Antibody recognition of a helical surface on a GGDEF domain-containing protein

A protein surface that mixes charged, polar and aromatic groups poses a problem of exchange. A binder must displace water from it, and each polar group it buries needs a new partner. The surface here belongs to a GGDEF domain-containing protein from Oscillospiraceae, and the binder is an antibody Fv. All structures and binding outcomes described are computed predictions, not measurements.

The target sequence is: MKSWLHEKAQNAAPDDTAMVLRTDMGGLKAINDTFGHAEGDYGIRTVSNVVQSITSNDEICVRTGGDEFCLIGIGKYADDEPQRRTERFLKTLEAVGRSPDKPYEITASIGWASAPYSENVVSELLKTADERMYENKLMRKKNRI

The starting design is: VH: QVQLQESGPGLVKPSETLSLTCTVSGFSDDEEAAHWVRQAPGKGLEWLGVIQGNGITLYNTPFTSRLTISVDTSKNQFSLKLSSVTAADTAVYYCARFFDSDELHWGQGTLVTVSS VL: EIVLTQSPDFQSVTPKEKVTITCRASQSVSSSLHWYQQKPDQSPKLLIKHASTLVSGIPSRFSGSGSGTDFTLTINSLEAEDAATYYCQQSQSSPETFGQGTKLEIK

Predicted complex (target, then binder):
């Protein structure tokens, strides 16, 4: 991550945008505790594959924890690009995360932040995206039966 | 301090139903899971099944026809019923729960004897 | 179902000796293998989690190693209170399974 950010900083244009998306797999402890770690690992791999599927070649996808991932991009992004990426992530995850062969659904919480590129902006966006991911996690938990 | 406690009759007649309750202090999430494990006298540990607070249940294959595990979240209780018992079902019955994903915390166990 | 096979079934040992107990899984359990100690009339007590992580409050003479299919519990310098039955347990796949146990006695 640090070497990628350093390289991008050297090539960043004055009007570039930094974009961060953060994800957190839902219900991993319950899957591990009920069905075992092999099923939990399947869930993690599924979320990872979906994040990679929405990451372009000039962006970076980083695993930041056991069940957490982030996507970082610096470039020319439309104002609605983070929302469109989020929609693609959720739609793709719903499609691959619901299997009749599994007694559980693979879900994730997601949050994003973007701003004009500047020195150290990515660290601020990572924090904001994390806070928004946590808010999404709380909303998803509140809406469960 | 006790986090899990098993209770139920210590003696059950053959062909009847064994019924046990596990009370879990600090039960806070309907996705938390409780396990049932038993140990016949002088024998090893045998996993029976697991239930989440939301009712999702999985049974060990040999027990699928006789075993019912249930939950009452309003009482912080998990229950086990094993039907058509024989002397082979005499065992110490434990409830257990994961505290830290891989750290199984056990109740003290309760001996159930199946005898006429 | 993943079968866990412990060796030996029984061992009589002299205090202060090093003891090694093995657990072999019928298929890979990665590092989701745990070790328990059980004394008579007591519930199992967790010693080692994740193959090699010593649980807080467990004496440092206990250690674990291995991954995949072959695992080892080691007791360096056995003490009298270590006389017990030891079980491995896997949490990689449901149903969770236990080894058949290894009983340690003091000579």

Numbering runs sequentially along each chain and follows no antibody scheme. Binder residues are marked VH or VL, and all others belong to the target.

The site centers on helical residues from Lys29 to Ala38, interrupted by a loop at Gly36. Initially, VH covers Ala30, Asp33, Thr34 and Phe35 and forms a salt bridge with Arg144. The third binding loop of VL, CDR-L3, makes backbone-to-backbone hydrogen bonds with Phe35, His37 and Ala38.

The first trial changes VH valine 50 to isoleucine in CDR-H2, where the valine rests against Thr34. With this edit, predicted binding weakens. The complex cannot be modelled reliably, so no contacts explain the result, though there may be little room for another carbon.

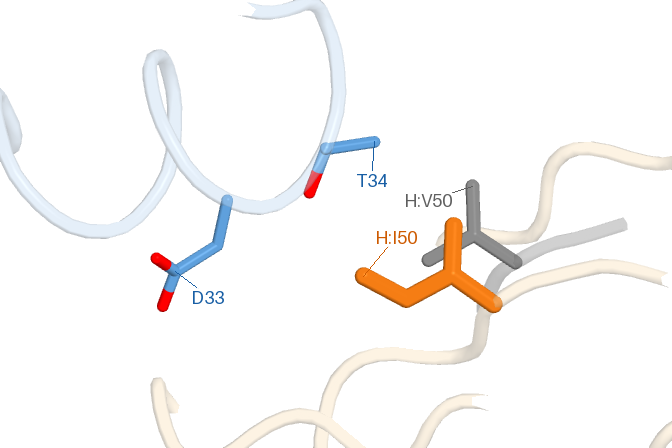
VH valine 50 to isoleucine is shown near Asp33 and Thr34, with the old side chain gray, the new one orange and target residues blue. In every panel, a dashed line is a polar contact in that particular model; some don't hold up in repeat predictions, and the text doesn't count them.

The second trial changes VH glutamine 52 to leucine in the same loop. The glutamine lies against Thr34 and hydrogen bonds to it. The computed verdict is reduced binding. Again no dependable structure emerges, but leucine lacks the amide needed for that bond, a plausible cause.

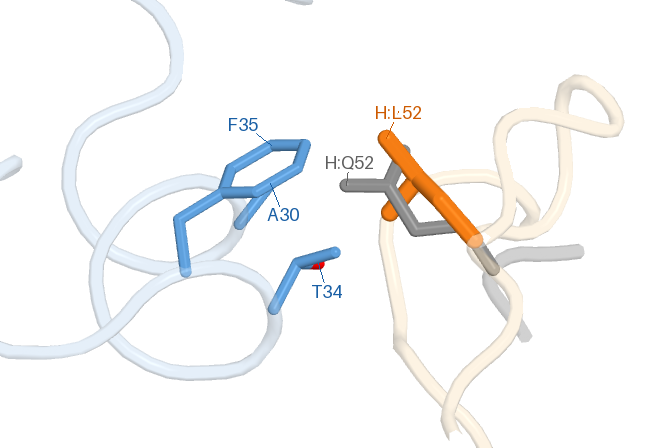
VH glutamine 52 to leucine is shown with Ala30, Thr34 and Phe35.

The third trial changes VL serine 32 to tyrosine in CDR-L1, where the serine only grazes His37. Adding this edit should make binding tighter. The tyrosine packs against His37, probably because its ring spans a gap that serine leaves open. This variant becomes the best design so far.

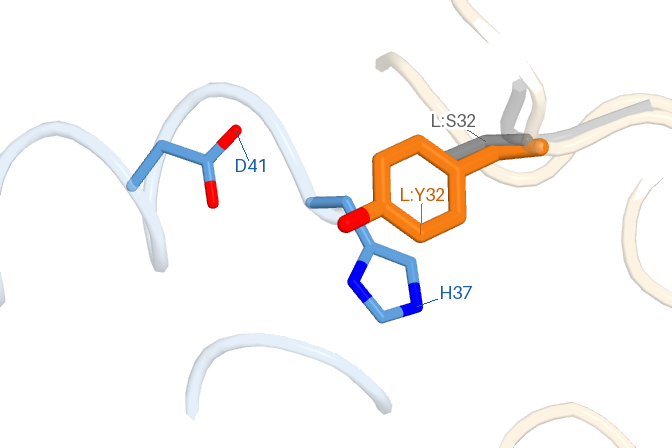
VL serine 32 to tyrosine is shown with His37 and Asp41.

The fourth trial combines VH valine 50 to alanine with VH aspartate 102 to serine. The valine contacts Thr34, while the aspartate, in CDR-H3, touches and hydrogen bonds to His37. Against the target, the pair is predicted to make a worse binder. The alanine scarcely reaches Thr34, and the serine holds no lasting contact. New packing nearby, on Ala30, Asp33 and Thr34, apparently fails to compensate, but the cost cannot be assigned to either edit.

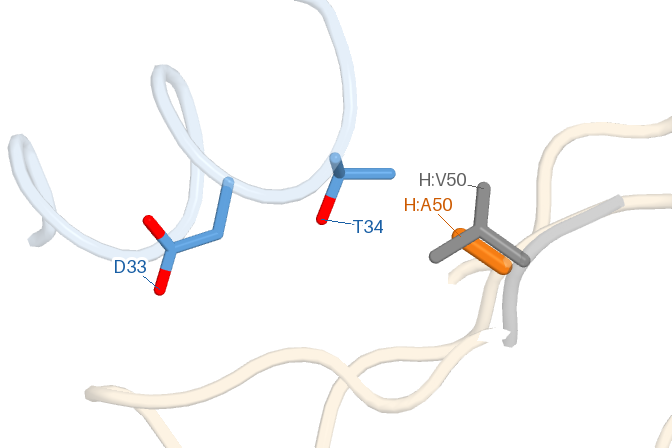
VH valine 50 to alanine is shown with Asp33 and Thr34.

The fifth trial changes VH aspartate 29 to proline in CDR-H1. In the best design so far, this aspartate forms a salt bridge with Lys141. With proline, modelled binding weakens. The proline finds no stable partner, and other contacts disappear: VH Glu31 with Arg144, VH Phe98 with Asp33, and the hydrogen bond from VH Asp102 to His37. VH Asp100 now bonds to His37, while VH Glu32 approaches the similarly charged Asp33. Losing the charge or constraining the loop seems to shift the wider interface.

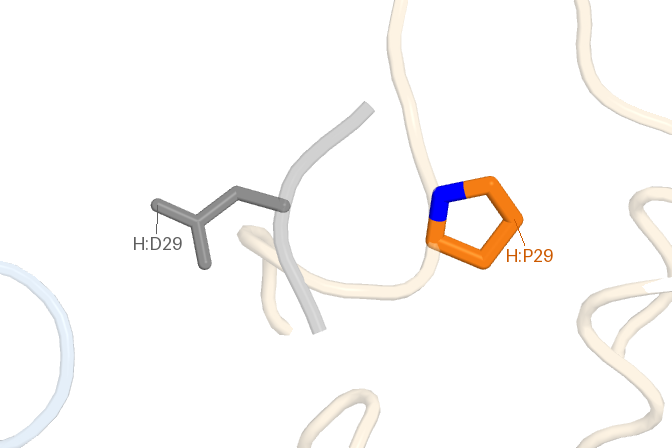
VH aspartate 29 to proline is shown with the old binder laid onto the new pose and no target residue near enough to draw.

The sixth trial repeats VH glutamine 52 to leucine, now with VL Tyr32 present. The glutamine still touches and hydrogen bonds to Thr34. The predicted verdict is reduced binding. Leucine preserves the packing but not the bond, which suggests that nonpolar contact alone is insufficient here.

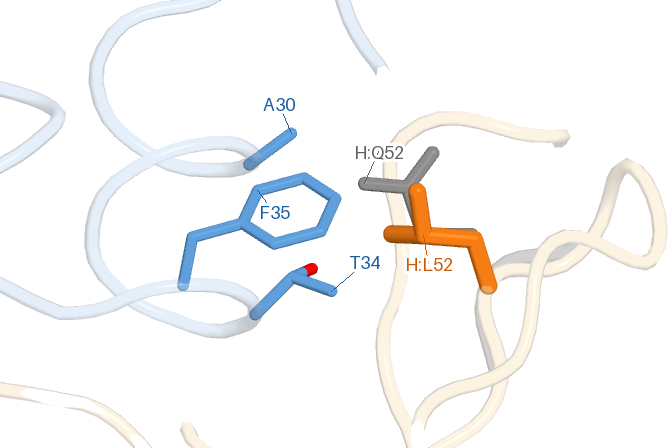
VH glutamine 52 to leucine appears beside Ala30, Thr34 and Phe35.

The seventh trial pairs VH valine 50 to serine with VH glutamine 52 to serine. Both original residues contact Thr34. Adding these edits should make binding far weaker. No trustworthy pose is available, and their effects cannot be separated. Serine is polar, but may be too short to replace either the valine's bulk or the glutamine's reach.

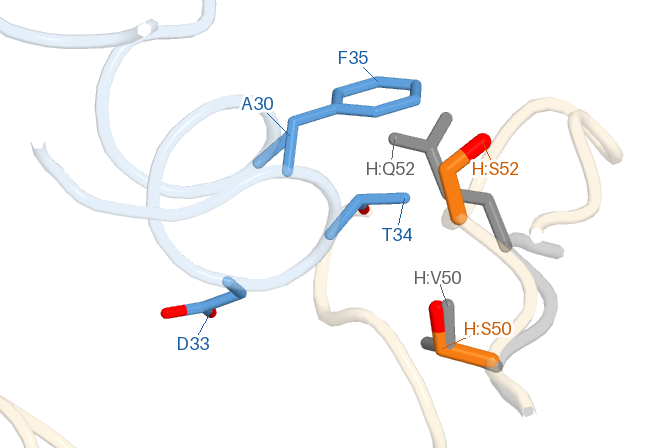
VH valine 50 to serine and VH glutamine 52 to serine are shown with Ala30, Asp33, Thr34 and Phe35.

The eighth trial changes VH phenylalanine 98 to tyrosine in CDR-H3, where the ring lies against Asp33. Against the target, this edit is expected to make a better binder. Tyrosine keeps that packing and gains a backbone-mediated hydrogen bond with Lys29, while VH Asp30 forms a salt bridge with Arg144. The likely benefit is added polar contact without sacrificing the ring's fit. The edit is carried forward.

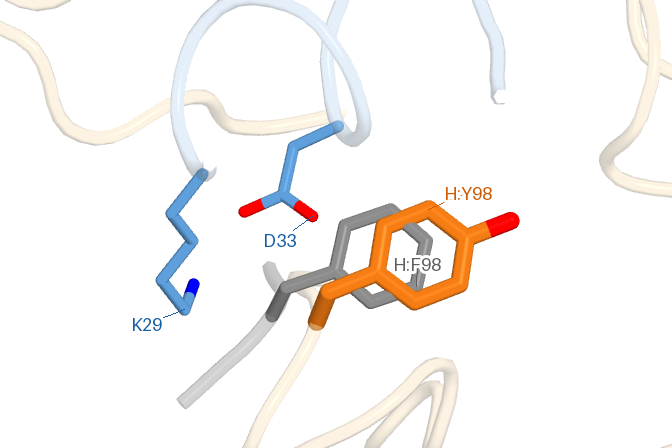
VH phenylalanine 98 to tyrosine is shown with Lys29 and Asp33.

The ninth trial applies VH glutamine 52 to leucine to this updated design, in which the glutamine engages Thr34 as before. With leucine, computed binding weakens. The new side chain only brushes Ala30 and Thr34, so it seems to offer little in return for the lost hydrogen bond.

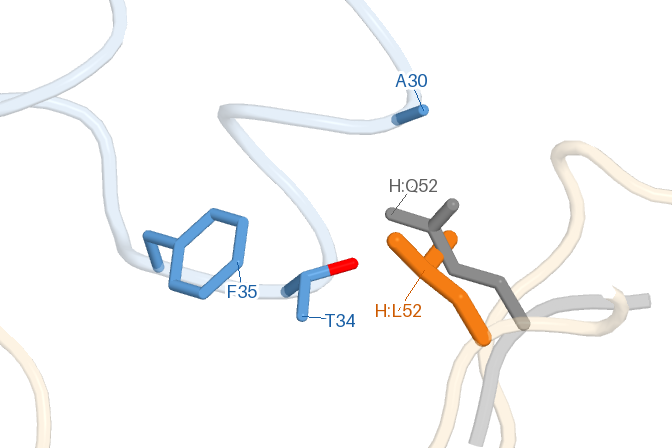
VH glutamine 52 to leucine is drawn with Ala30, Thr34 and Phe35.

The tenth trial changes VL serine 94 to arginine in CDR-L3. The serine touches Phe35, and their backbones share a hydrogen bond. The modelled verdict is essentially unchanged binding. Arginine still touches Phe35 but bonds instead to the backbone of Asn32, Asp33 and Thr34. VH Ala33 gains contact with Asp33, while VH Leu58 loses contact with Phe35. Gains and losses may cancel, and the edit is not kept.

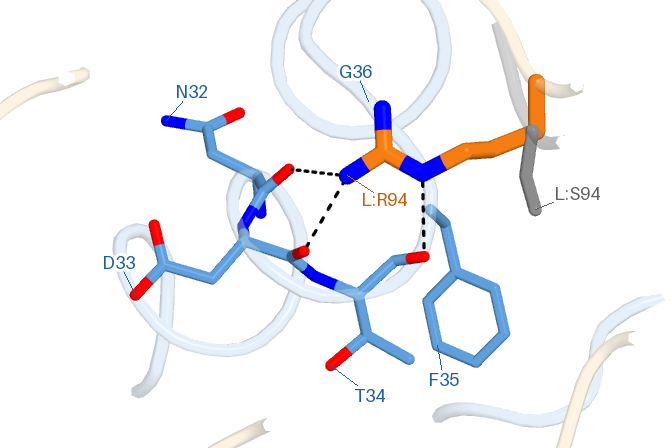
VL serine 94 to arginine is shown with Asn32, Asp33, Thr34, Phe35 and Gly36.

The eleventh trial combines VH leucine 58 to asparagine in CDR-H2 with VH phenylalanine 99 to aspartate in CDR-H3. The leucine rests on Phe35, and the phenylalanine hardly reaches Lys29. Adding both edits should make binding tighter. The asparagine retains contact with Phe35 and hydrogen bonds to the Thr34 backbone, while the aspartate remains at the fringe of Lys29. Elsewhere, VL Ser94 loses its backbone bond to Phe35, and VH Asp102 stops packing against His37 and nears the negative Asp33. The new bond or a loose attraction to the lysine could outweigh these costs, but neither edit is tested alone. Both enter the best design so far.

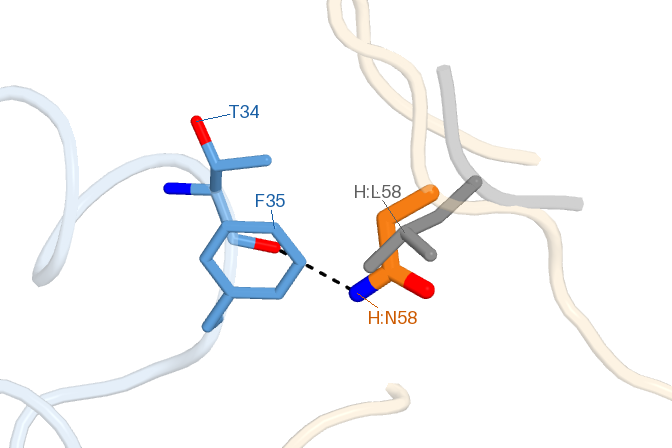
VH leucine 58 to asparagine is shown with Thr34 and Phe35.

The twelfth trial pairs VH asparagine 58 to tyrosine with VH aspartate 100 to glutamate. The asparagine engages Thr34 and Phe35, and the aspartate, in CDR-H3, skims Lys29. Against the target, the pair makes for a binder of about the same predicted strength. Tyrosine keeps the Phe35 contact without the Thr34 bond, the longer glutamate packs against Lys29, and VL Ser94 bonds to the backbone of Thr34 and Phe35. These changes may offset each other. Neither edit is retained.

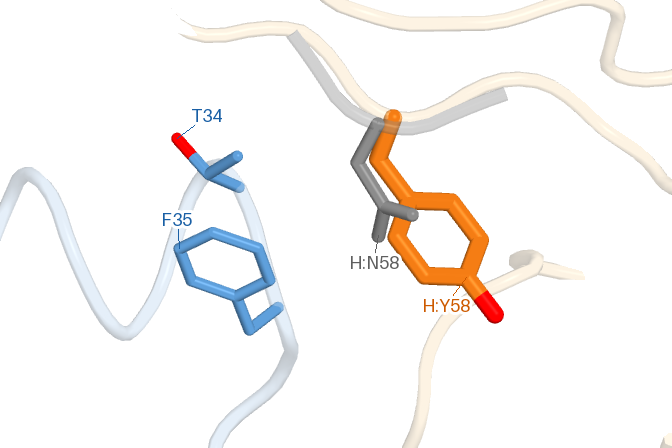
VH asparagine 58 to tyrosine is shown with Thr34 and Phe35.

The thirteenth trial changes VH asparagine 58 to aspartate, starting from the same contacts with Thr34 and Phe35. With this edit, predicted binding weakens. Packing against Phe35 survives and VL Ser94 regains its backbone bond there, but the bond to Thr34 disappears. Aspartate resembles asparagine in shape, yet its carboxylate cannot donate a hydrogen bond. Since neutral tyrosine is tolerated in the preceding pair, the added charge may also be a liability.

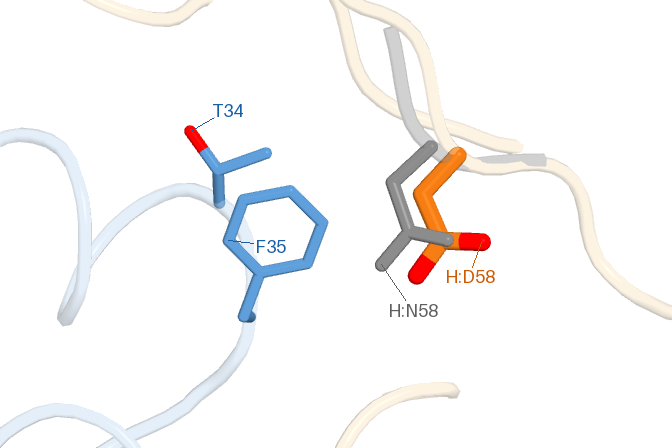
VH asparagine 58 to aspartate is shown with Thr34 and Phe35.

The fourteenth trial combines VH glutamine 52 to leucine with VH aspartate 102 to serine. The glutamine hydrogen bonds to Thr34, and the aspartate bonds to His37 while lying near Asp33. The computed verdict is greatly reduced binding. Leucine settles against Ala30, and serine has no persistent contact. The drop is larger than for leucine alone in earlier designs, which suggests that the His37 bond is worth more than relief from charge repulsion.

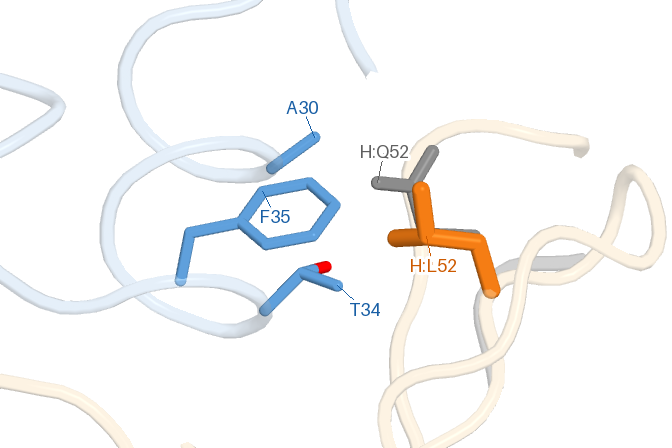
VH glutamine 52 to leucine is shown near Ala30, Thr34 and Phe35.

The best design overall comes from the eleventh trial. It carries VL Tyr32, VH Asn58, VH Tyr98 and VH Asp99, has a confidently modelled interface, and is predicted to bind far better than the start.

Its sequence is: VH: QVQLQESGPGLVKPSETLSLTCTVSGFSDDEEAAHWVRQAPGKGLEWLGVIQGNGITNYNTPFTSRLTISVDTSKNQFSLKLSSVTAADTAVYYCARYDDSDELHWGQGTLVTVSS VL: EIVLTQSPDFQSVTPKEKVTITCRASQSVSSYLHWYQQKPDQSPKLLIKHASTLVSGIPSRFSGSGSGTDFTLTINSLEAEDAATYYCQQSQSSPETFGQGTKLEIK

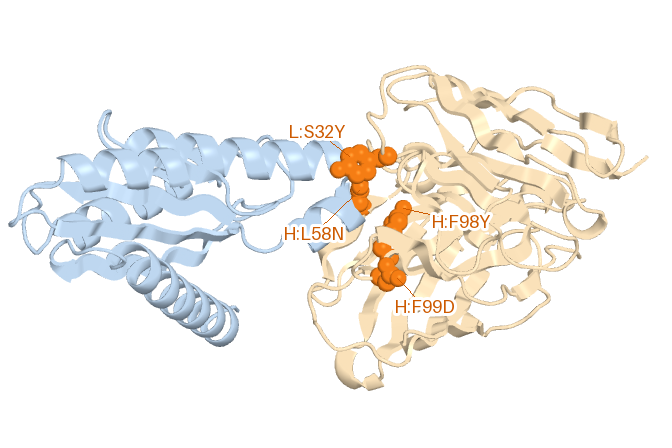
The whole final complex is shown with the target pale blue, the binder pale orange and side chains that differ from the start as orange spheres.

The predictions favor a binder that combines close packing with well-placed hydrogen bonds. Around Thr34 and Phe35, they prefer the compact VH Val50 and the neutral amides of VH Gln52 and VH Asn58, the latter introduced together with VH Asp99 near Lys29. Aromatic rings suit the flanks, with VL Tyr32 against His37 and VH Tyr98 against Asp33 and Lys29. Acidic side chains supply further partners: VH Asp29 for Lys141, VH Glu31 for Arg144 and VH Asp102 for His37. VH His35, VL Ser91 and VL Gln92 hold the target backbone, although no trial tests them.

The same predictions argue against leucine at VH 52, aspartate at VH 58, proline at VH 29 and the bulkier isoleucine at VH 50. On the evidence of paired edits only, they also discourage shortening the side chains at VH 50, VH 52 and VH 102 that reach Thr34 and His37.